User: Which surface of this helix-turn-helix domain containing protein does the antibody Fv cover?

Target: MNNKDLQALEKLFGKAVVEKPEKGFYTRREIQKMWNSSEPIISRKLSAALKNGLVEMRMYRVKSGMVTRPVPHYRVK

Starting design: VH: QVQLVESGGGVVQPGRSLRLSCAASGFTLSKYSMHWVRQAPGKGLEWVAVIEVLFNEIYYTDSVKGRFTISRDNSKNTLYLQMNTLRAEDTAVYYCARLPGPMTYPKGNKEAVWGKGTTVTVSS VL: DIQMTQSPSSLSASVGDRVTITCRASQSIDYDLNWYQQKPGKAPKLLIYAADDLQSGVPSRFSGSGSGTDFTLTISSLQPEDFATYYCQQDMFIPLTFGGGTKVEIK

Backbone model:
């Protein structure tokens, strides 16, 4: 199911649904796994990259147990 | 036009060293993650090393760690692979490459650029 | 490390045939899967990036699909210039890893 379909369902039923991130957007935890780097190092580097305009951030709703929550996702600009 | 040209390959004995060079033209090398990929005779492709663009971090495949060093000289727009303590299993065509990937800059680099390759033969 | 299992390892086909090559990752790589074509003595050529995005200048008979662990390269009508070896490659995790290749030969 693509994002267009999810948006149509949300309009039709008035519910927040789990979002599929656009290609290239990853959570901090995913990026940490991709590079096999320690959590404090990745956090500092993402913060610097975001501040310097090298990375963009978007919130996507993900399922967390019984609820959906917006979670930051990052992509190289 | 965008181009990568490798040089420095040759035939050497085990335990010796070689330095490969990769000259980039048509783009600024430091704006992209840059890779070395090798292909042993009659075999598939094997990734060797990267300098990634976001954090300037360097990573190697396990079989070359401690023996190979990737580096670049931005003033010459040139990537290097210093290969020490060469082994027979390092025999391959070595490609310099700009590859697509999630951690490349600029975003979603749609183009791959490969050099023609340079041949390294390690034999007694 | 992510293991990329490519099948078949080789196939024989005729011009005009529909060819399907599969690639399976040992764990999810989302959409971070590239397809390359390589002819003997030449460097690889990018065909598909991000699982299903066609590289500029690549004929539309090539298409990619899949996400997560299972990916497919399809050639809708095989042409004489398509006889080559095809590689999948994941670029989500370091080290980057390639499939073992699929050699497409003339029947």
């Amino acid at each position: 199911m693509n994002n267009k379909d999810l948006q149509a369902l949300e309009k039709l039923f008035g519910k927040a649904v789990v979002e599929k991130p656009e290609k290239g957007f990853y959570t901090r935890r995913e990026i940490q796994k991709m590079w096999n780097s320690s959590e404090p190092i990745i956090s500092r580097k993402l913060s610097a990259a975001l501040k310097n305009g090298l990375v963009e951030m978007r919130m996507y709703r993900v399922k967390s147990g019984m609820v959906t929550r917006p979670v930051p996702h990052y992509r190289v600009k | 036009q965008v181009q990568l040209v490798e040089s420095g390959g040759g035939v050497v004995q085990p335990g010796r060293s070689l330095r490969l060079s990769c000259a980039a033209s048509g783009f600024t090398l430091s704006k992209y993650s840059m890779h070395w990929v090798r292909q042993a005779p009659g075999k598939g492709l094997e990734w060797v090393a990267v300098i990634e663009v976001l954090f300037n971090e360097i990573y190697y495949t396990d079989s070359v760690k401690g023996r190979f060093t990737i580096s670049r000289d931005n003033s010459k727009n040139t990537l290097y692979l210093q290969m020490n303590t060469l082994r027979a299993e390092d025999t391959a065509v070595y490609y310099c490459a700009r590859l697509p990937g999630p951690m490349t800059y600029p975003k979603g680099n749609k183009e791959a650029v490969w050099g023609k390759g340079t041949t390294v033969t390690v034999s007694s | 490390d992510i293991q990329m299992t490519q099948s078949p390892s080789s196939l024989s086909a005729s011009v005009g045939d529909r060819v399907t090559i599969t690639c399976r990752a040992s764990q999810s790589i989302d959409y971070d899967l590239n397809w390359y074509q390589q002819k003997p003595g030449k460097a690889p050529k990018l065909l598909i990036y991000a699982a299903d995005d066609l590289q500029s200048g690549v004929p539309s008979r090539f298409s990619g699909s899949g996400s997560g662990t299972d990916f497919t390269l399809t050639i809708s009508s095989l042409q004489p210039e398509d006889f080559a070896t095809y590689y999948c490659q994941q670029d989500m995790f370091i080290p980057l890893t390639f499939g073992g290749g699929t050699k497409v030969e003339i029947k």

Model: It covers a largely hydrophobic patch formed by target Y26, I31, M34, W35, L54 and V76, along with surrounding lysines. The heavy chain lies over W35 and V76 and makes a salt bridge with K45, while the light chain meets K20, K23, Y26 and M34. Numbering is sequential along each chain. All structures and binding effects here are computed, not measured.

User: What does heavy-chain F55Y+K107L do?

Model: It is predicted to destabilize the complex. Originally, F55 in CDR-H2 rests against target K45, and K107 in CDR-H3 touches target V76 and K77, with a backbone hydrogen bond to the latter. Leucine removes a positive charge near target R75, but any relief is apparently outweighed. The mutant has no reliable structure to show why.

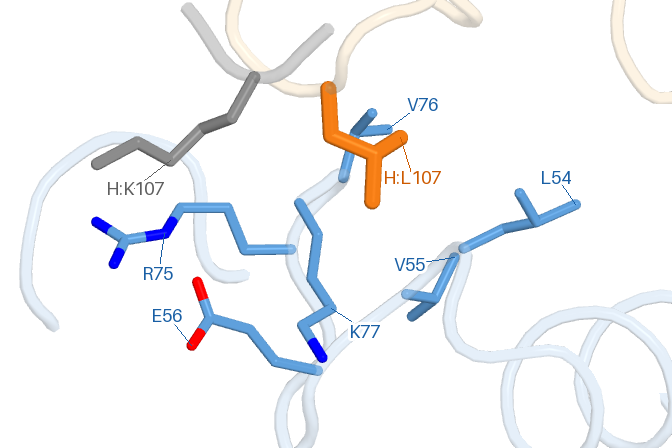
Heavy-chain K107L, overlaid on the earlier pose, with the old side chain gray, the new one orange and target residues, including R75, V76 and K77, blue. In every panel, a dashed line is a polar contact in that particular model; some don't hold up in repeat predictions, and the text doesn't count them.

User: And heavy-chain F55S + light-chain I94R?

Model: Predicted binding is weaker than for the starting design. Serine gives up the ring against target K45, and arginine puts a charge where I94, in CDR-L3, meets target W35. Either could cost hydrophobic packing, though the new contacts are uncertain.

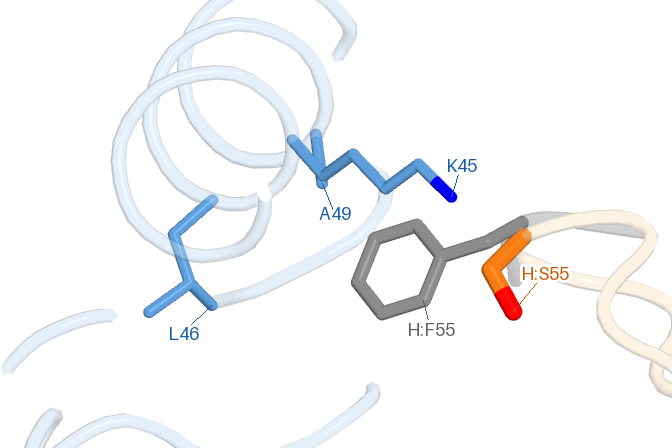
Heavy-chain F55S, overlaid on the earlier pose, near target K45, L46 and A49.

User: What about light-chain F93Y?

Model: Predicted binding is essentially unchanged, so the start remains the working design. F93 in CDR-L3 lies against target K33 and M34. Tyrosine retains the ring and may do the same job, but its placement is unresolved.

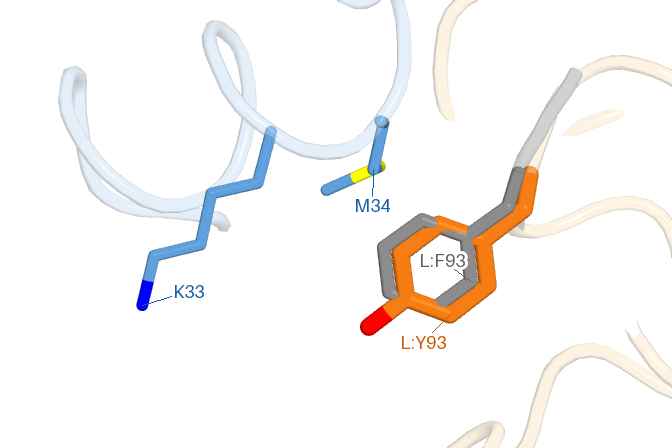
Light-chain F93Y beside target K33 and M34.

User: How does heavy-chain Y105R + light-chain Y31L fare?

Model: The pair is predicted to destabilize the complex. Y105 in CDR-H3 covers target L54 and V76, while Y31 in CDR-L1 lies along target K20 and K23 and hydrogen bonds to K20. The mutant cannot be placed reliably, but losing the rings, or adding positive charge near a basic surface, could be responsible.

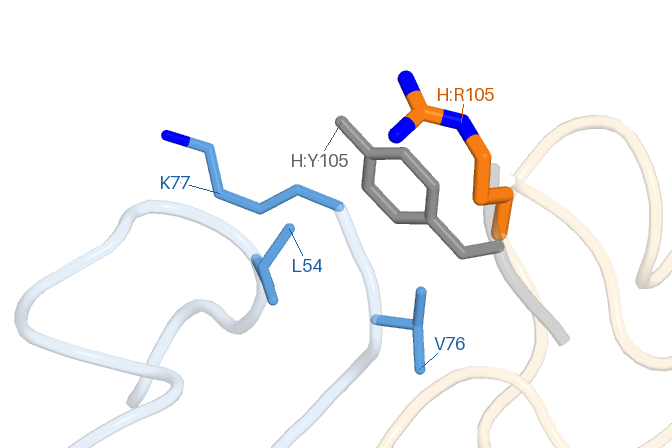
Heavy-chain Y105R with target L54, V76 and K77.

User: What happens with light-chain D30F?

Model: Predicted binding is stronger, and this becomes the working design. The CDR-L1 aspartate touches target Y26, whereas phenylalanine reaches both Y26 and E30. The gain plausibly comes from broader packing and from removing an acid near that target glutamate.

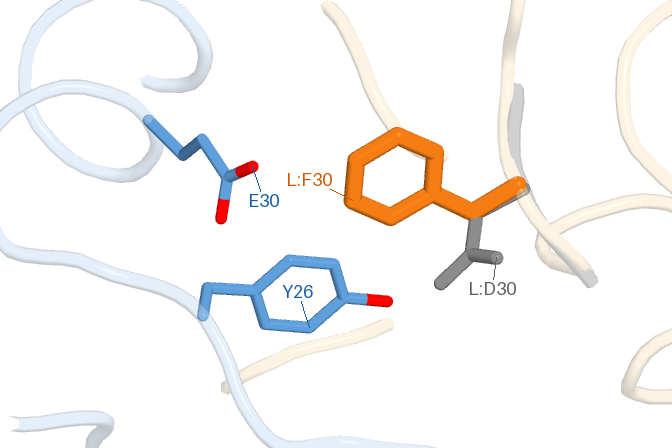
Light-chain D30F next to target Y26 and E30.

User: And heavy-chain T104F + light-chain Y31E on top of that?

Model: Predicted binding is much weaker. T104 in CDR-H3 only grazes target V76, and a bulky ring may not fit there. Glutamate might seem suited to target K20 and K23, but it sacrifices the tyrosine's flat packing surface. Without a dependable structure, both explanations are tentative.

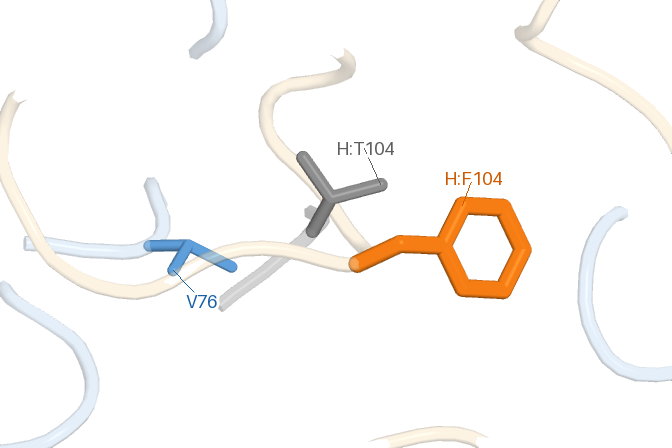
Heavy-chain T104F near target V76.

User: What does heavy-chain L54I+Y59F change?

Model: Predicted binding stays about level, and the working design stands. In CDR-H2, isoleucine keeps the leucine's contacts with target W35 and V76. Phenylalanine still touches W35 but loses the hydrogen bond to its backbone, and heavy-chain Y105 leaves target L54. Those losses seem either cheap or compensated.

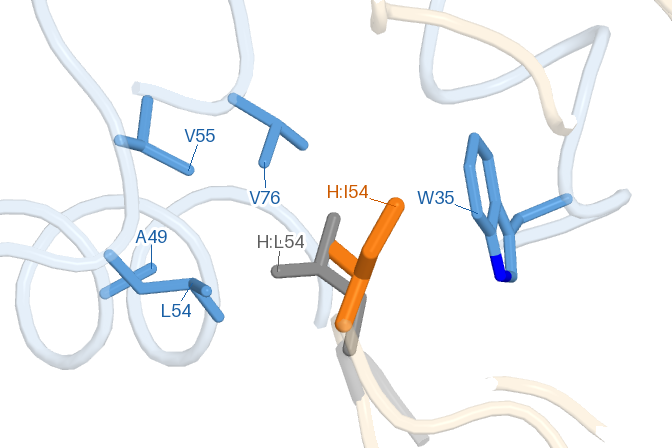
Heavy-chain L54I among target W35, L54, V55 and V76.

User: How about light-chain D32E+I94F?

Model: This is predicted to stabilize the complex, and both mutations join the working design. In CDR-L1, the longer E32 keeps the hydrogen bond to target Y26 and now also packs against it. F94 preserves the backbone hydrogen bond with target M34 and reaches W35, which I94 no longer does in the preceding design. Better coverage of these target aromatics probably helps, though neither mutation can be credited alone.

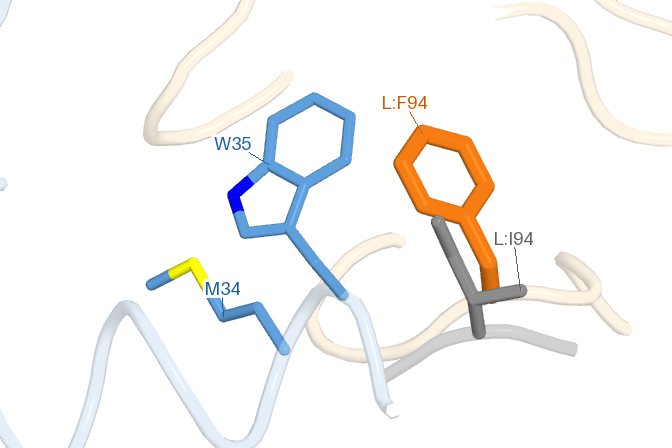
Light-chain I94F with target M34 and W35.

User: What comes of heavy-chain Y105L + light-chain Y31F?

Model: Predicted binding is weaker. Heavy-chain residue 105 switches from target L54 to V76, and nearby K107 loses its backbone hydrogen bond with target K77. Light-chain F31 touches target K23 just as the tyrosine does. That suggests a disturbed CDR-H3, without excluding a cost from the missing light-chain hydroxyl.

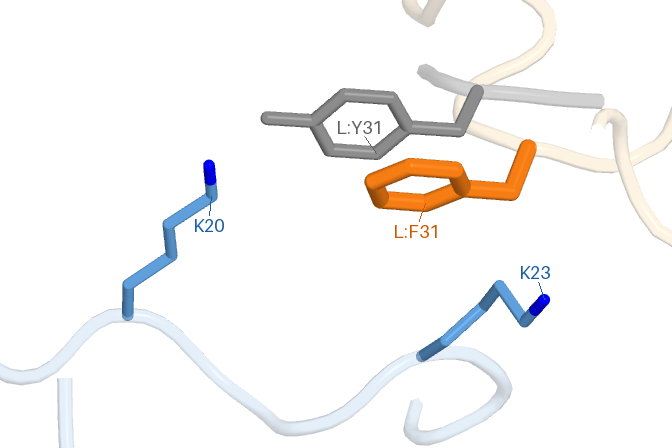
Light-chain Y31F beside target K20 and K23.

User: And heavy-chain M103I + light-chain F30D?

Model: They are predicted to destabilize the complex substantially. In CDR-H3, isoleucine keeps methionine's contacts with target I31, M34 and V76 and adds W35. However, heavy-chain F55 loses a backbone hydrogen bond to target K45, while heavy-chain Y105 and K107 come off target L54 and V76, respectively. Light-chain D30 trades packing against target Y26 and E30 for a hydrogen bond to Y26. The branched isoleucine may fit less easily than flexible methionine, displacing its neighbours.

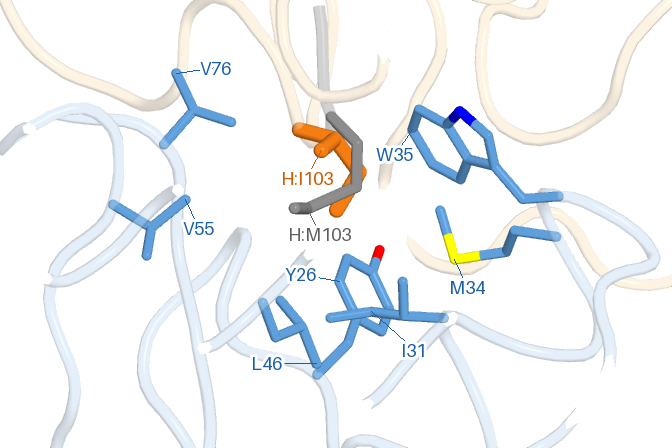
Heavy-chain M103I among target I31, M34, W35 and V76.

User: What does heavy-chain Y105E do by itself?

Model: It weakens predicted binding. The side chain leaves target L54 for R75, and heavy-chain K107 moves away from R75 but also loses target V76. Despite the better charge match and new contacts elsewhere with target Y26 and W35, this site seems to prefer an aromatic ring, consistent with the arginine and leucine designs.

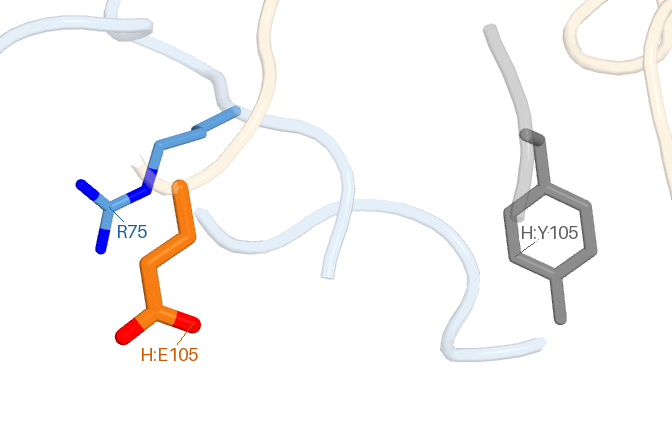
Heavy-chain Y105E near target R75, with the old binder overlaid on the new pose.

User: How does heavy-chain L54F + light-chain Y31N compare?

Model: It is predicted to destabilize the complex. Phenylalanine keeps target V55 and V76 but exchanges target L54 for W35, while asparagine still touches target K23. CDR-H3 rearranges: M103 gains a backbone hydrogen bond with target V76, K107 loses its own with target K77, and Y105 leaves target L54. The larger ring may crowd that loop, or the light-chain tyrosine may be missed.

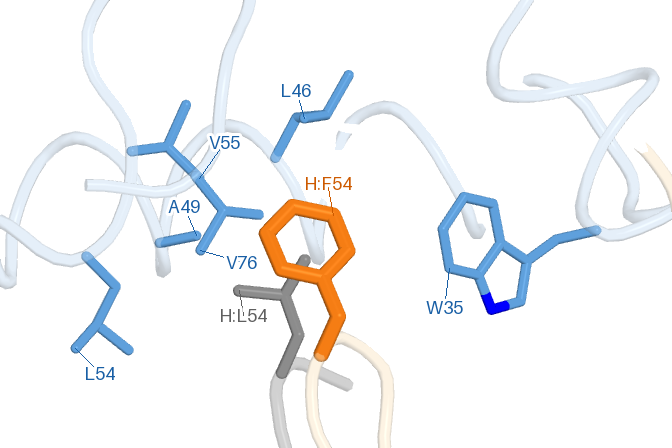
Heavy-chain L54F among target W35, L54, V55 and V76.

User: What about light-chain F30D alone?

Model: Predicted binding hardly moves, and the working design keeps F30. Aspartate loses target E30 but touches and hydrogen bonds to Y26. The earlier advantage of phenylalanine thus appears to depend on its surroundings, which now include light-chain E32 and F94. This also points to heavy-chain M103I as the main liability when it accompanies this reversion.

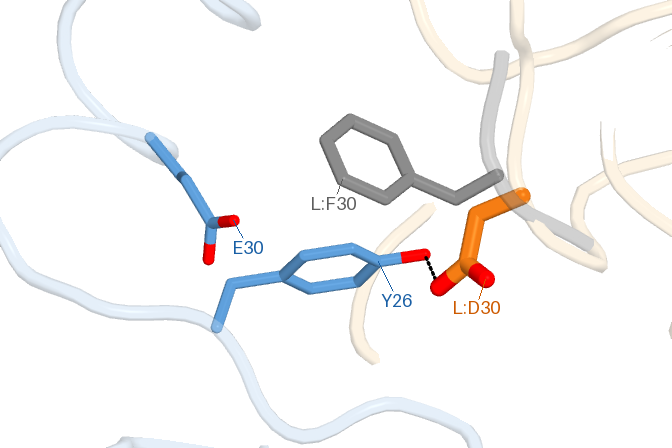
Light-chain F30D next to target Y26 and E30.

User: And heavy-chain E52D + light-chain L96Y?

Model: Predicted binding is much stronger, so both enter the working design. The shorter CDR-H2 acid still touches target W35, and neither residue at light-chain 96, in CDR-L3, makes a consistent target contact. Nearby, heavy-chain E57 gains packing against target K45, and heavy-chain Y59 shifts its hydrogen bond from the W35 backbone to target N36, which it also packs against. The loops may settle better, but the mutated residues' own contacts do not explain so large a gain.

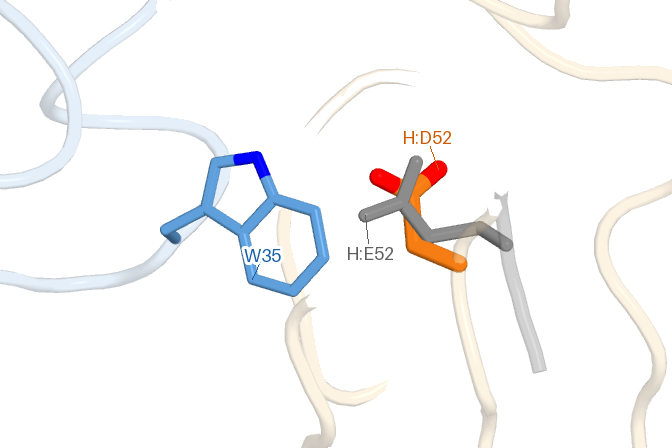
Heavy-chain E52D beside target W35.

User: What is the effect of heavy-chain D52E+P102A?

Model: Predicted binding is about the same, leaving the working design as it is. Glutamate still meets target W35, and alanine in CDR-H3 keeps proline's contact with target M34 but not Y26. The newly gained contacts of heavy-chain E57 and Y59 disappear, while heavy-chain M103 picks up W35. This hints that light-chain L96Y matters in the preceding gain, although P102A could be masking a cost of the reversion.

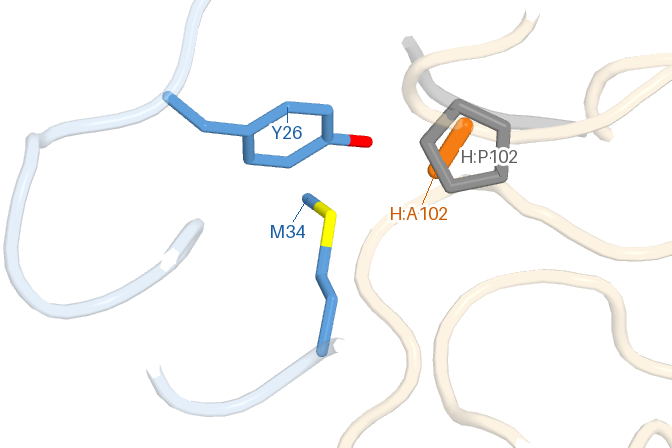
Heavy-chain P102A with target Y26 and M34.

User: How about heavy-chain P102T+P106M?

Model: This pair is predicted to destabilize the complex greatly. Threonine keeps target M34 and loses Y26, while methionine reaches target L54 in place of a proline that only brushes K77. In CDR-H2, D52, L54 and F55 lose contact with target W35, V55 and I31, respectively. Prolines restrict the backbone, so replacing both may reshape CDR-H3 and disturb the adjacent loop. Since alanine is tolerated at 102 in the previous design, threonine's branching or the change at 106 is the likelier cause.

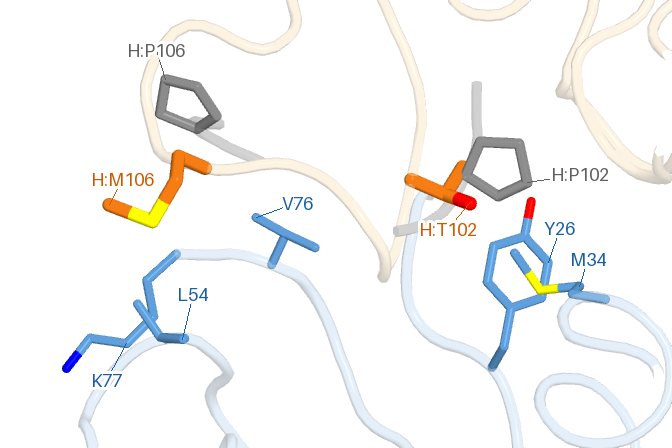
Heavy-chain P102T+P106M with target Y26, M34, L54, V76 and K77.

User: Which design comes out best overall?

Model: It carries heavy-chain E52D and light-chain D30F+D32E+I94F+L96Y, and its predicted binding is much stronger than at the start, with a confidently modelled interface.

Final design: VH: QVQLVESGGGVVQPGRSLRLSCAASGFTLSKYSMHWVRQAPGKGLEWVAVIDVLFNEIYYTDSVKGRFTISRDNSKNTLYLQMNTLRAEDTAVYYCARLPGPMTYPKGNKEAVWGKGTTVTVSS VL: DIQMTQSPSSLSASVGDRVTITCRASQSIFYELNWYQQKPGKAPKLLIYAADDLQSGVPSRFSGSGSGTDFTLTISSLQPEDFATYYCQQDMFFPYTFGGGTKVEIK

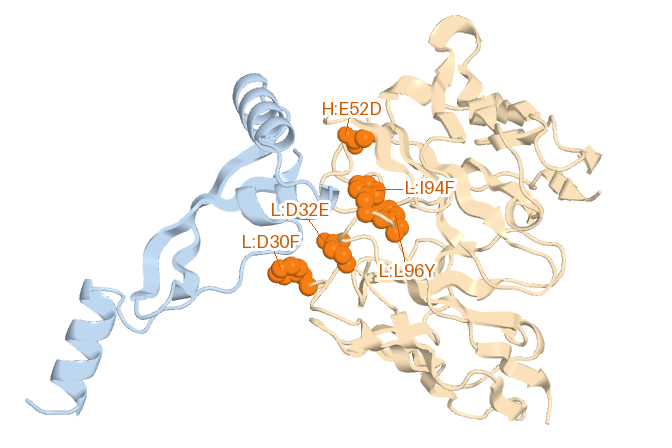
The whole final complex, with the target pale blue, the binder pale orange and side chains that differ from the start as orange spheres.

User: What does this target want from a binder?

Model: The predictions favor hydrophobic coverage of target I31, M34 and W35, supplied by a flexible methionine at heavy-chain 103 and aromatic rings at heavy-chain 55 and 59 and light-chain 94. Around target L54, V55 and V76, they favor an aliphatic residue at heavy-chain 54 and tyrosine at heavy-chain 105. Target Y26 takes a hydrogen bond and packing from light-chain E32, with light-chain F30 helpful in some settings.

At the rim, acids pair with lysines: heavy-chain E57 with target K45, and light-chain D52 and D53 with target K23. Light-chain Y31 lies along target K20 and K23, and every design replacing it has weaker predicted binding, though always with a second mutation. Heavy-chain D52 and light-chain Y96 are favored as a pair, possibly for indirect reasons.

The predictions argue against isoleucine at heavy-chain 103, giving up the ring at heavy-chain 105, and replacing both CDR-H3 prolines together. They also caution against trading aromatic packing for an acid simply because a target lysine or arginine is nearby.